# Mutating a nanobody against a DUF982 protein

The target, a DUF982 domain-containing protein from the Rhizobium/Agrobacterium group: MHNVIDVEFKMLWTAPVYLATSSRDGCLIQGPEDAIHFLSRRWPCERSSSYTRATEKCVAAVSHKIPVEASRAAFVIACLDAHLMSGSRSS

The starting binder, a 117-residue nanobody: EVQLVESGGGLVQPGRSLTLSCAASGFTFSSYYMGWYRQAPGKQRELVAAILGSDIYYADSVKGRFTISRDNAKNSIYLQMNSLRPEDTALYYCAAADLYDINRLYWGQGTQVTVSS

Residues are numbered sequentially along each chain, not by an antibody scheme. The target's site centred on a helical stretch from Glu69 and Arg72 through hydrophobic Ala73, Val76, Ile77 and Leu80 to Asp81. Beside it lay helical Ser49, Ser50, Arg53 and Lys57, a strand carrying Val17 and Tyr18, and loops bearing Thr14, Ala15, His83 and Met85.

All structures and binding changes here were computed, not measured. Each design was made from, and compared with, the best one so far, called the working design.

## 1. Leu99Tyr

Leu99Tyr, in CDR3, was predicted to be favorable for binding. Leucine had offered only a backbone hydrogen bond to target Arg72. Tyrosine kept it, packed against that arginine and hydrogen-bonded to target Glu69, while binder Tyr33 also gained a bond to the arginine. A ring with a polar tip probably suited this charged patch. This became the working design.

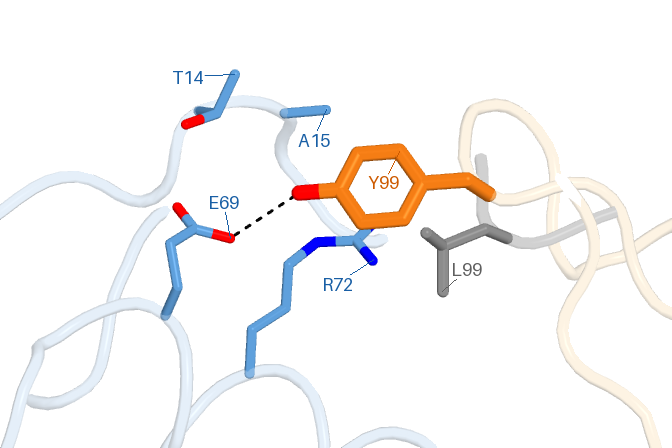
Leu99Tyr, with the old side chain gray, the new one orange, and target Thr14, Ala15, Glu69 and Arg72 blue. Each close-up shows one of several predicted models, with close polar atoms joined by dashes; the text counts only contacts that most of the models share.

## 2. Asp55Arg/Leu105Ser

Under Asp55Arg/Leu105Ser, predicted binding was worse. In CDR3, serine gave up leucine's packing on target Leu80 and Ser88. In CDR2, arginine only grazed target Ala73, where aspartate had packed, and the binder shifted. Lost hydrophobic contact or positive charge near target Arg53 and Lys57 could have been responsible.

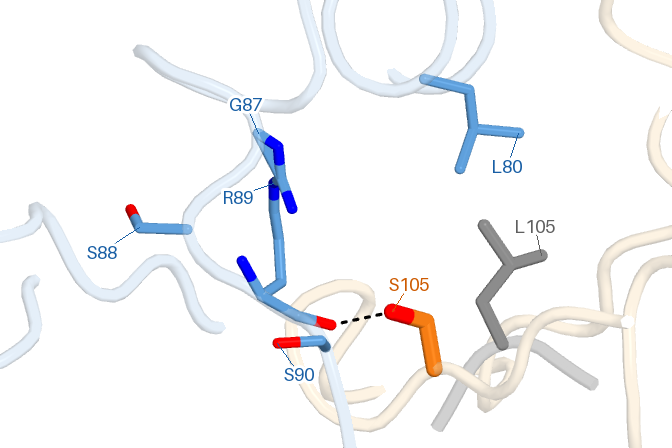
Leu105Ser beside target Leu80 and Ser88.

## 3. Tyr57Phe/Asn103Gln

Versus the working design, Tyr57Phe/Asn103Gln was modelled as an equally good binder. Phenylalanine in CDR2 covered target Ser50, Arg53 and Ile77 as tyrosine had, suggesting that the ring sufficed. Glutamine in CDR3 kept the hydrogen bond to target Tyr18's backbone and traded a backbone bond with Gly87 for packing on Met85. Neither was kept.

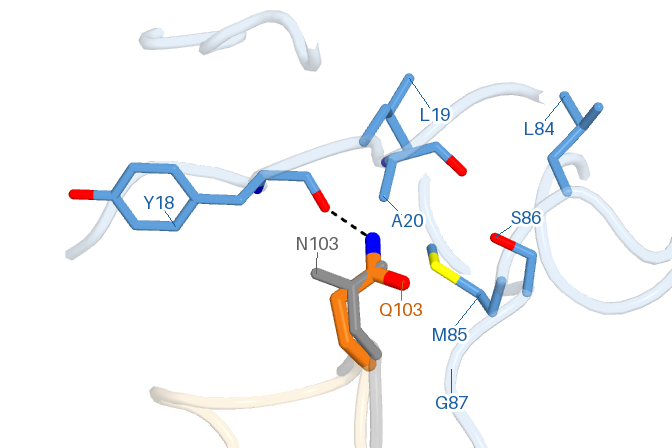
Asn103Gln near target Tyr18, Met85 and Gly87.

## 4. Ala50Tyr

Ala50Tyr, in CDR2, rendered the binder neither more nor less potent in the model. The larger side chain extended its packing from target Ile77 to include Leu80, but binder Leu52 lost contact with target Ala73 and Ile77. Gain and loss may have cancelled, and alanine stayed.

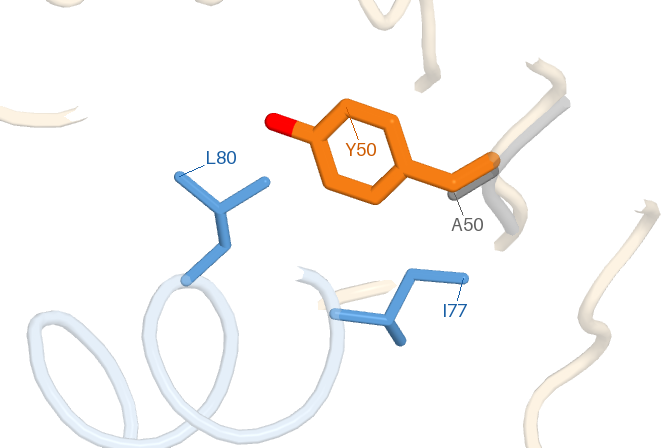
Ala50Tyr with target Ile77 and Leu80.

## 5. Leu52Ile/Tyr57Phe/Tyr99Glu/Ile102Leu

Leu52Ile/Tyr57Phe/Tyr99Glu/Ile102Leu was computed to be neutral for binding. Both conservative CDR2 swaps preserved their packing. In CDR3, Leu102 held target Val76 and Met85 but lost Val17, and Glu99 retained only the backbone bond to target Arg72. The contacts did not explain why these losses were tolerated, though negative charge near that arginine may have compensated. The working design stood.

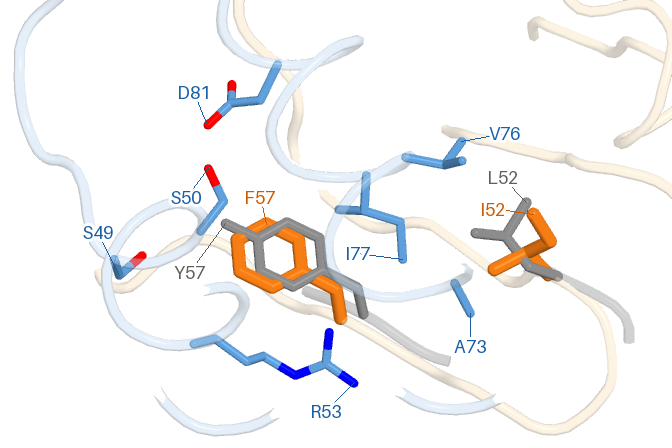
Tyr57Phe and Leu52Ile near target Ser50, Arg53, Ala73 and Ile77.

## 6. Asn103His

Under Asn103His, modelled binding was essentially unaffected. Histidine kept the bond to target Tyr18's backbone and added packing on Tyr18 and Met85, but lost the backbone bond with Gly87. As with glutamine, the exchange seemed even, and it was not adopted.

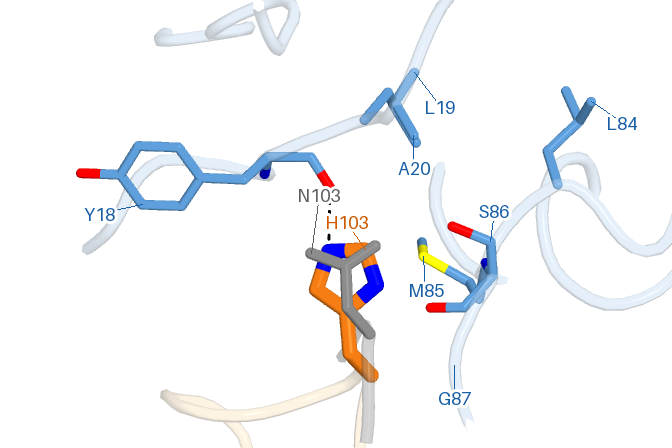
Asn103His beside target Tyr18, Met85 and Gly87.

## 7. Asp55Glu/Asn103Tyr

Versus the working design, Asp55Glu/Asn103Tyr was predicted to be the stronger binder. Asp55 had simply rested on target Ala73, whereas glutamate, one carbon longer, formed salt bridges with target Arg53 and Lys57. Tyr103 packed on target Tyr18 and Met85 and bonded to the backbone of Tyr18 and Leu19. Histidine's similar packing had brought no gain, which points toward the salt bridges, although neither mutation was tested alone. Both were carried forward.

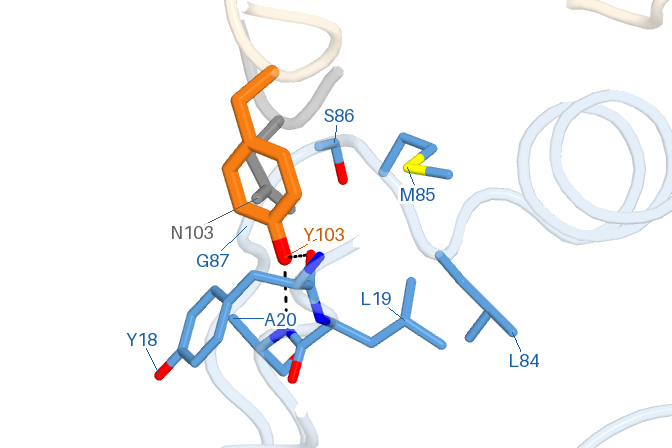
Asn103Tyr with target Tyr18, Leu19 and Met85.

## 8. Ser31Asp/Leu52Tyr/Ala97Leu/Ile102Thr

Ser31Asp/Leu52Tyr/Ala97Leu/Ile102Thr rendered the nanobody a more potent binder in the prediction. In CDR3, Leu97 reached target Leu80 and Met85, a hydrophobic surface that alanine had not engaged. Thr102 gave up target Val76 but kept Val17 and Met85 and added a hydrogen bond to Tyr18's backbone. Binder framework residue Tyr37 also bonded to target Leu80's backbone.

Position 31 in CDR1 remained out of contact, and Tyr52 lost most of leucine's packing on the target helix. The CDR3 pair therefore seemed the likelier contributors, but all four entered the working design together.

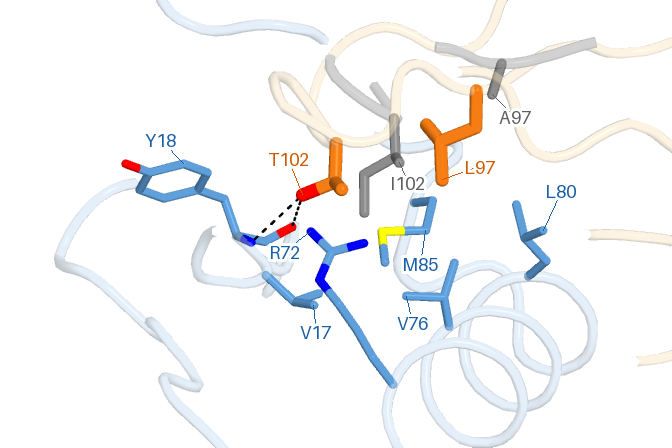
Ile102Thr and Ala97Leu near target Val17, Tyr18, Leu80 and Met85.

## 9. Tyr99Gly/Thr102Val

Tyr99Gly/Thr102Val was predicted to be strongly unfavorable for binding. Glycine kept the backbone bond to target Arg72 but lost tyrosine's bond to Glu69 and its packing, which by now spanned Thr14, Ala15 and Arg72. Val102, lacking threonine's hydroxyl, made no lasting contact, and binder Leu97 lost target Met85. Glycine's flexibility may have loosened CDR3.

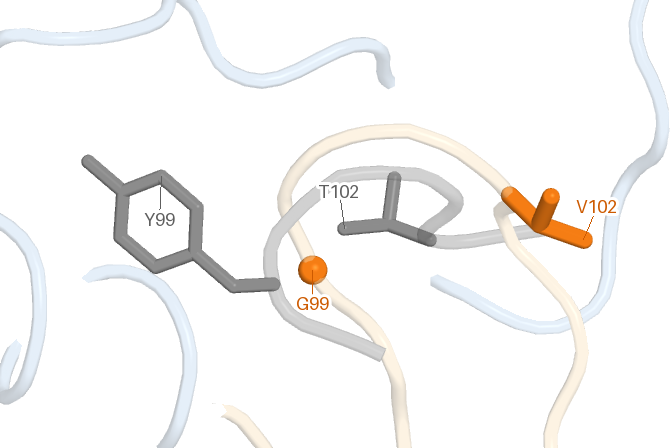
Thr102Val and Tyr99Gly, with the old binder overlaid on the new pose and no target residue near enough to draw.

## 10. Tyr57Phe/Asp98Ala/Thr102Leu/Leu105Ala

Under Tyr57Phe/Asp98Ala/Thr102Leu/Leu105Ala, computed binding was worse. Phe57 lacked the hydrogen bond that tyrosine now made to target Asp81. Leu102 gained target Val76 but lost the bond to Tyr18's backbone, and Ala105 fell short of target Leu80. Position 98 made no stable contact either way, so the other losses were likelier causes.

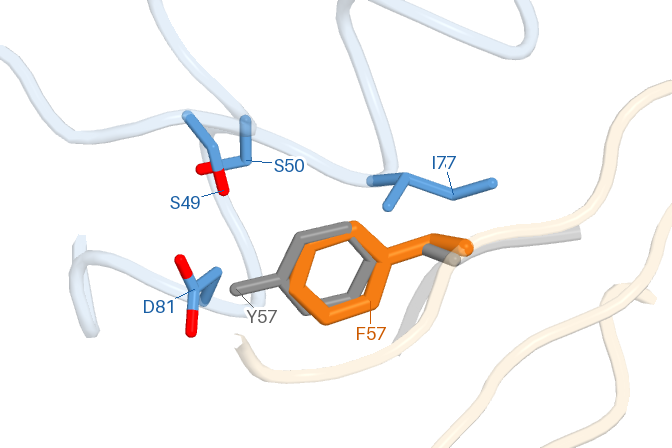
Tyr57Phe beside target Ser50, Ile77 and Asp81.

## 11. Tyr33Ile/Glu55Tyr/Tyr99Ile/Tyr103Met

Versus the working design, Tyr33Ile/Glu55Tyr/Tyr99Ile/Tyr103Met was modelled as a far weaker binder. Uncharged Tyr55 lay against target Lys57 without the salt bridges. Ile33 lost the hydrogen bond to target Arg72, Ile99 kept only its backbone bond there, and Met103 left target Tyr18. Removing polar and aromatic contacts across all three CDRs probably compounded the cost.

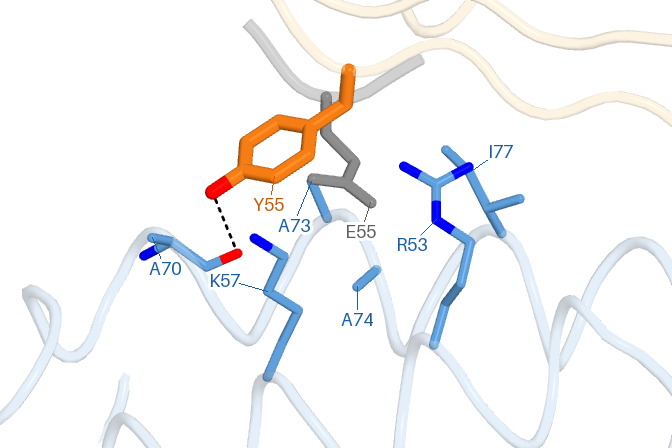
Glu55Tyr near target Arg53, Lys57 and Ala73.

## 12. Ala50Val/Ile56Asp/Tyr100Ser/Thr102Val

Ala50Val/Ile56Asp/Tyr100Ser/Thr102Val rendered the binder much less potent in the model. Small Ser100 only brushed target Ala15, where tyrosine had packed. Val102 stayed on target Val17 and Met85 without the bond to Tyr18's backbone. Contacts at binder positions 50 and 56 hardly changed, so the visible losses only partly explained so large a drop.

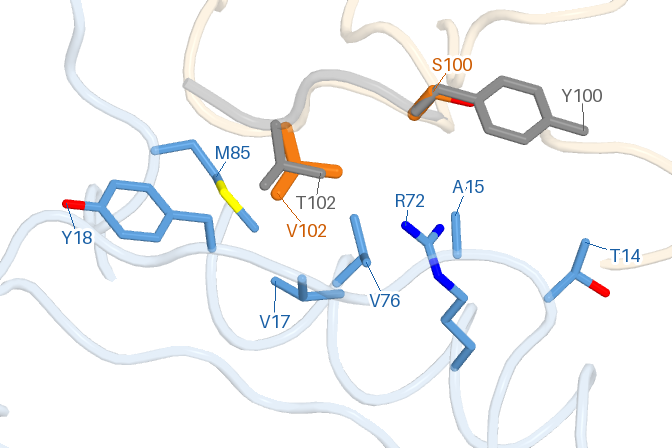
Thr102Val and Tyr100Ser with target Ala15, Val17, Tyr18 and Met85.

## 13. Tyr58Ser/Thr102Trp

Tyr58Ser/Thr102Trp was computed to be unfavorable for binding. Tryptophan spread over target Val17, Tyr18, Leu19 and Met85, but threonine's hydrogen bond disappeared, as did the bond from binder Tyr37 to target Leu80. Broader packing apparently did not compensate. Position 58 had no lasting target contact, though serine could have altered support for CDR2.

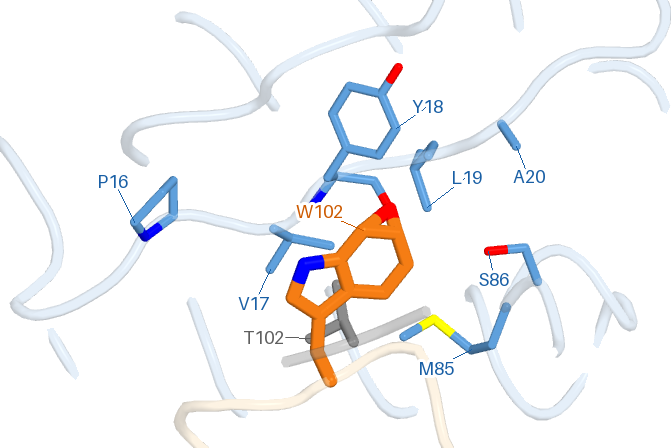
Thr102Trp beside target Val17, Tyr18, Leu19 and Met85.

## 14. Glu55Ala/Asp101Trp/Arg104Tyr/Leu105Pro

Under Glu55Ala/Asp101Trp/Arg104Tyr/Leu105Pro, binding was expected to be worse. Alanine removed the salt bridges to target Arg53 and Lys57, and proline exchanged target Leu80 for Met85. Tyr104 gained a backbone bond with target Met85, while position 101 remained unengaged. The new CDR3 contacts seemed insufficient to offset the losses.

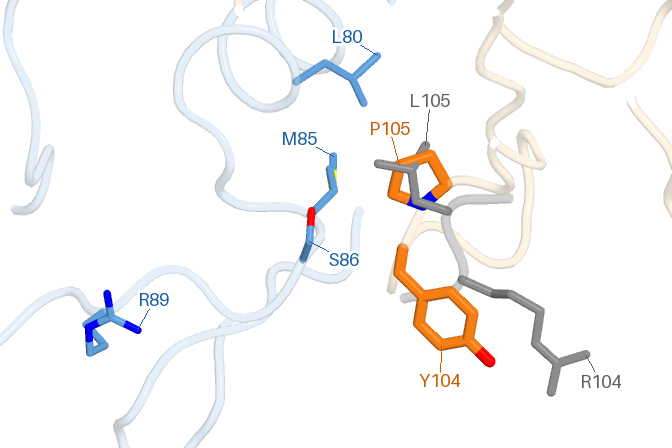
Leu105Pro and Arg104Tyr near target Leu80 and Met85.

## 15. Tyr99Thr/Tyr100Thr/Thr102Met/Tyr103Trp

Versus the working design, Tyr99Thr/Tyr100Thr/Thr102Met/Tyr103Trp was predicted to bind far more weakly. The short threonines lost nearly all the tyrosines' contacts around target Ala15 and Arg72, and Met102 retained only target Met85. Trp103 packed more widely around target Tyr18, but the binder moved and its Tyr33 lost the bond to target Arg72. Reshaping CDR3 thus appeared to disturb CDR1's fit too.

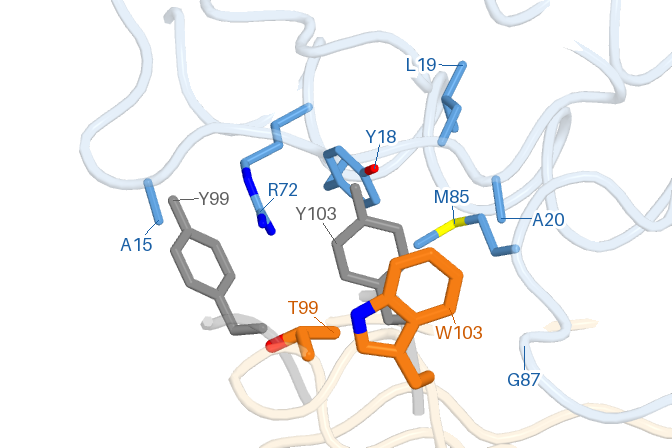
Tyr103Trp and Tyr99Thr with target Ala15, Tyr18, Ala20 and Arg72.

## 16. Ala50Met/Tyr52Met/Tyr99Lys/Thr102Trp

Ala50Met/Tyr52Met/Tyr99Lys/Thr102Trp left the binder far less potent in the prediction. The methionines added packing on the target helix, but Lys99 kept only the backbone bond to target Arg72 and may have been repelled by its charge. Trp102 packed on target Tyr18 alone, without threonine's hydrogen bond, and binder Glu55 lost its salt bridge to target Lys57.

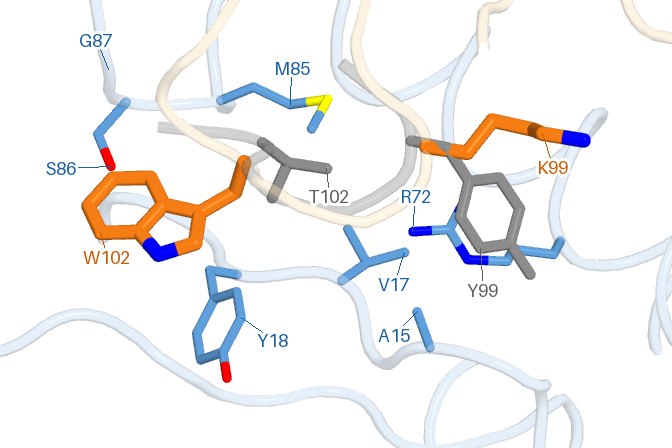
Thr102Trp and Tyr99Lys near target Tyr18, Arg72 and Met85.

## 17. Leu97Ala/Tyr99Leu/Thr102Val/Tyr103Asn

Leu97Ala/Tyr99Leu/Thr102Val/Tyr103Asn was modelled as highly unfavorable for binding. Positions 97, 99 and 103 reverted to their starting residues, giving up their packing on target residues including Leu80, Arg72 and Tyr18, respectively. Val102 again lacked the bond to the target strand. Binder Glu55 remained, but apparently could not make up for these CDR3 losses.

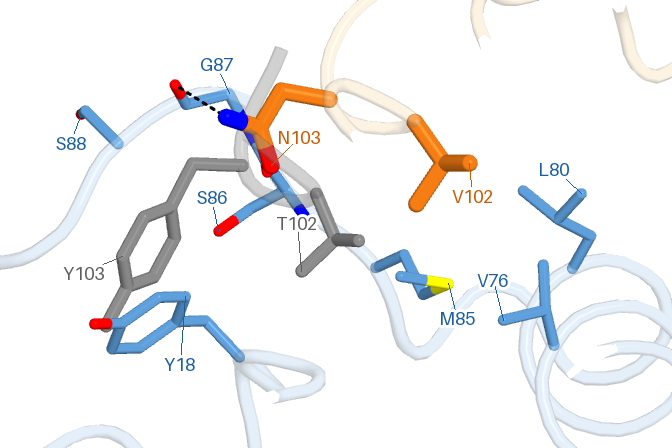
Thr102Val and Tyr103Asn beside target Tyr18, Val76 and Met85.

## 18. Ser54Glu

Under Ser54Glu, predicted binding was about the same. Neither residue at this CDR2 position engaged the target steadily. Although it adjoined binder Glu55, the added charge found no partner, suggesting that placement mattered more than net charge. Serine stayed.

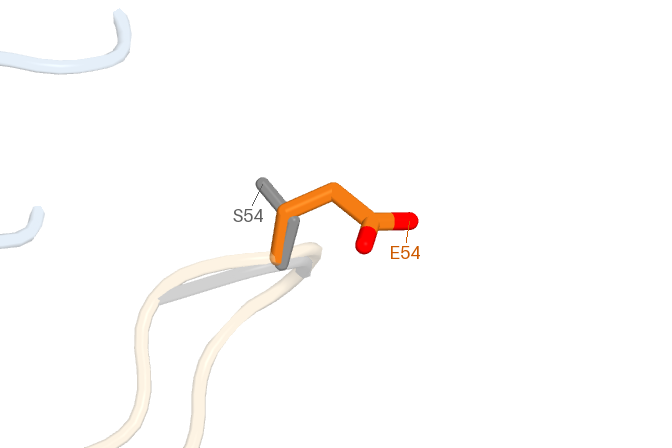
Ser54Glu, with no target residue close enough to show.

## 19. Ser30Ile

Versus the working design, Ser30Ile was computed to bind equally well. This CDR1 position lay outside the interface before and after, so the hydrophobic side chain presumably had no target surface to bury. It was not kept.

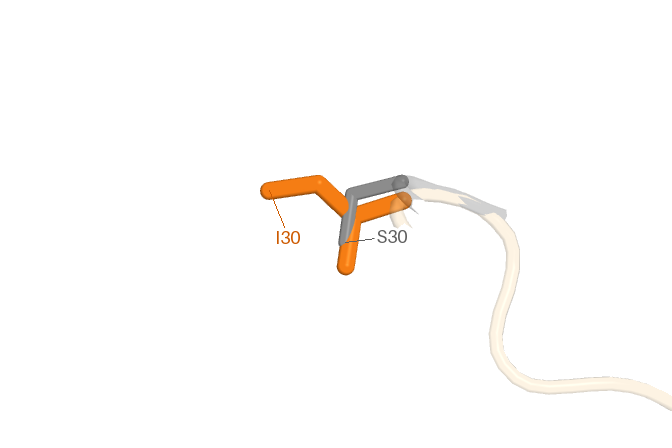
Ser30Ile, with no target residue within drawing range.

## The final design and what the target wants

Design 8 was the best overall, with a confidently modelled interface and far better predicted binding than the start. It carried Ser31Asp/Leu52Tyr/Asp55Glu/Ala97Leu/Leu99Tyr/Ile102Thr/Asn103Tyr.

Final sequence: EVQLVESGGGLVQPGRSLTLSCAASGFTFSDYYMGWYRQAPGKQRELVAAIYGSEIYYADSVKGRFTISRDNAKNSIYLQMNSLRPEDTALYYCAALDYYDTYRLYWGQGTQVTVSS

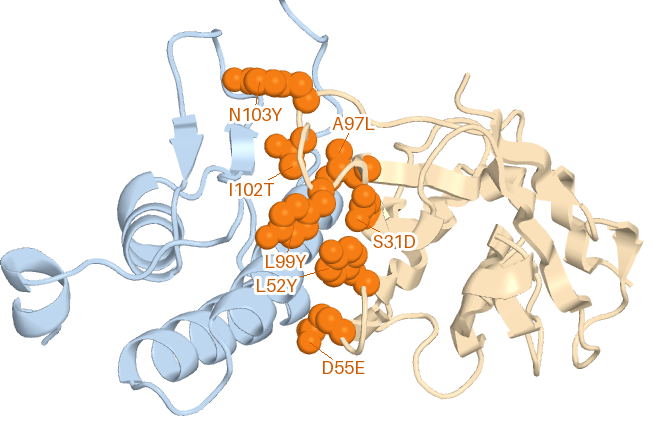
The whole final complex, with the target pale blue, the binder pale orange and the mutated side chains as orange spheres.

The predictions favored tyrosine at binder position 99, packed on target Arg72 and bonded to Glu69. This was the only gain traced to a single mutation. Designs replacing it fared far worse, except for one earlier combination containing glutamate.

The other preferences were inferred from combined mutations. Position 55 favored an acid long enough to reach both target Arg53 and Lys57. Leucines at 97 and 105 suited the hydrophobic surface around target Leu80. At 102, small, polar threonine both packed and bonded to the target strand, and every design replacing it fell behind. Tyrosines at 100 and 103 covered target Ala15 and Tyr18, while binder Tyr33 and an aromatic ring at 57 held the central helix.

The predictions argued against removing the charge at 55, shrinking the side chains at 97, 99, 100 or 105, and trading the hydrogen bond at 102 for bulk. They offered no reward for added packing that displaced a neighbor's, or for changes at 30 and 54 that never engaged the target.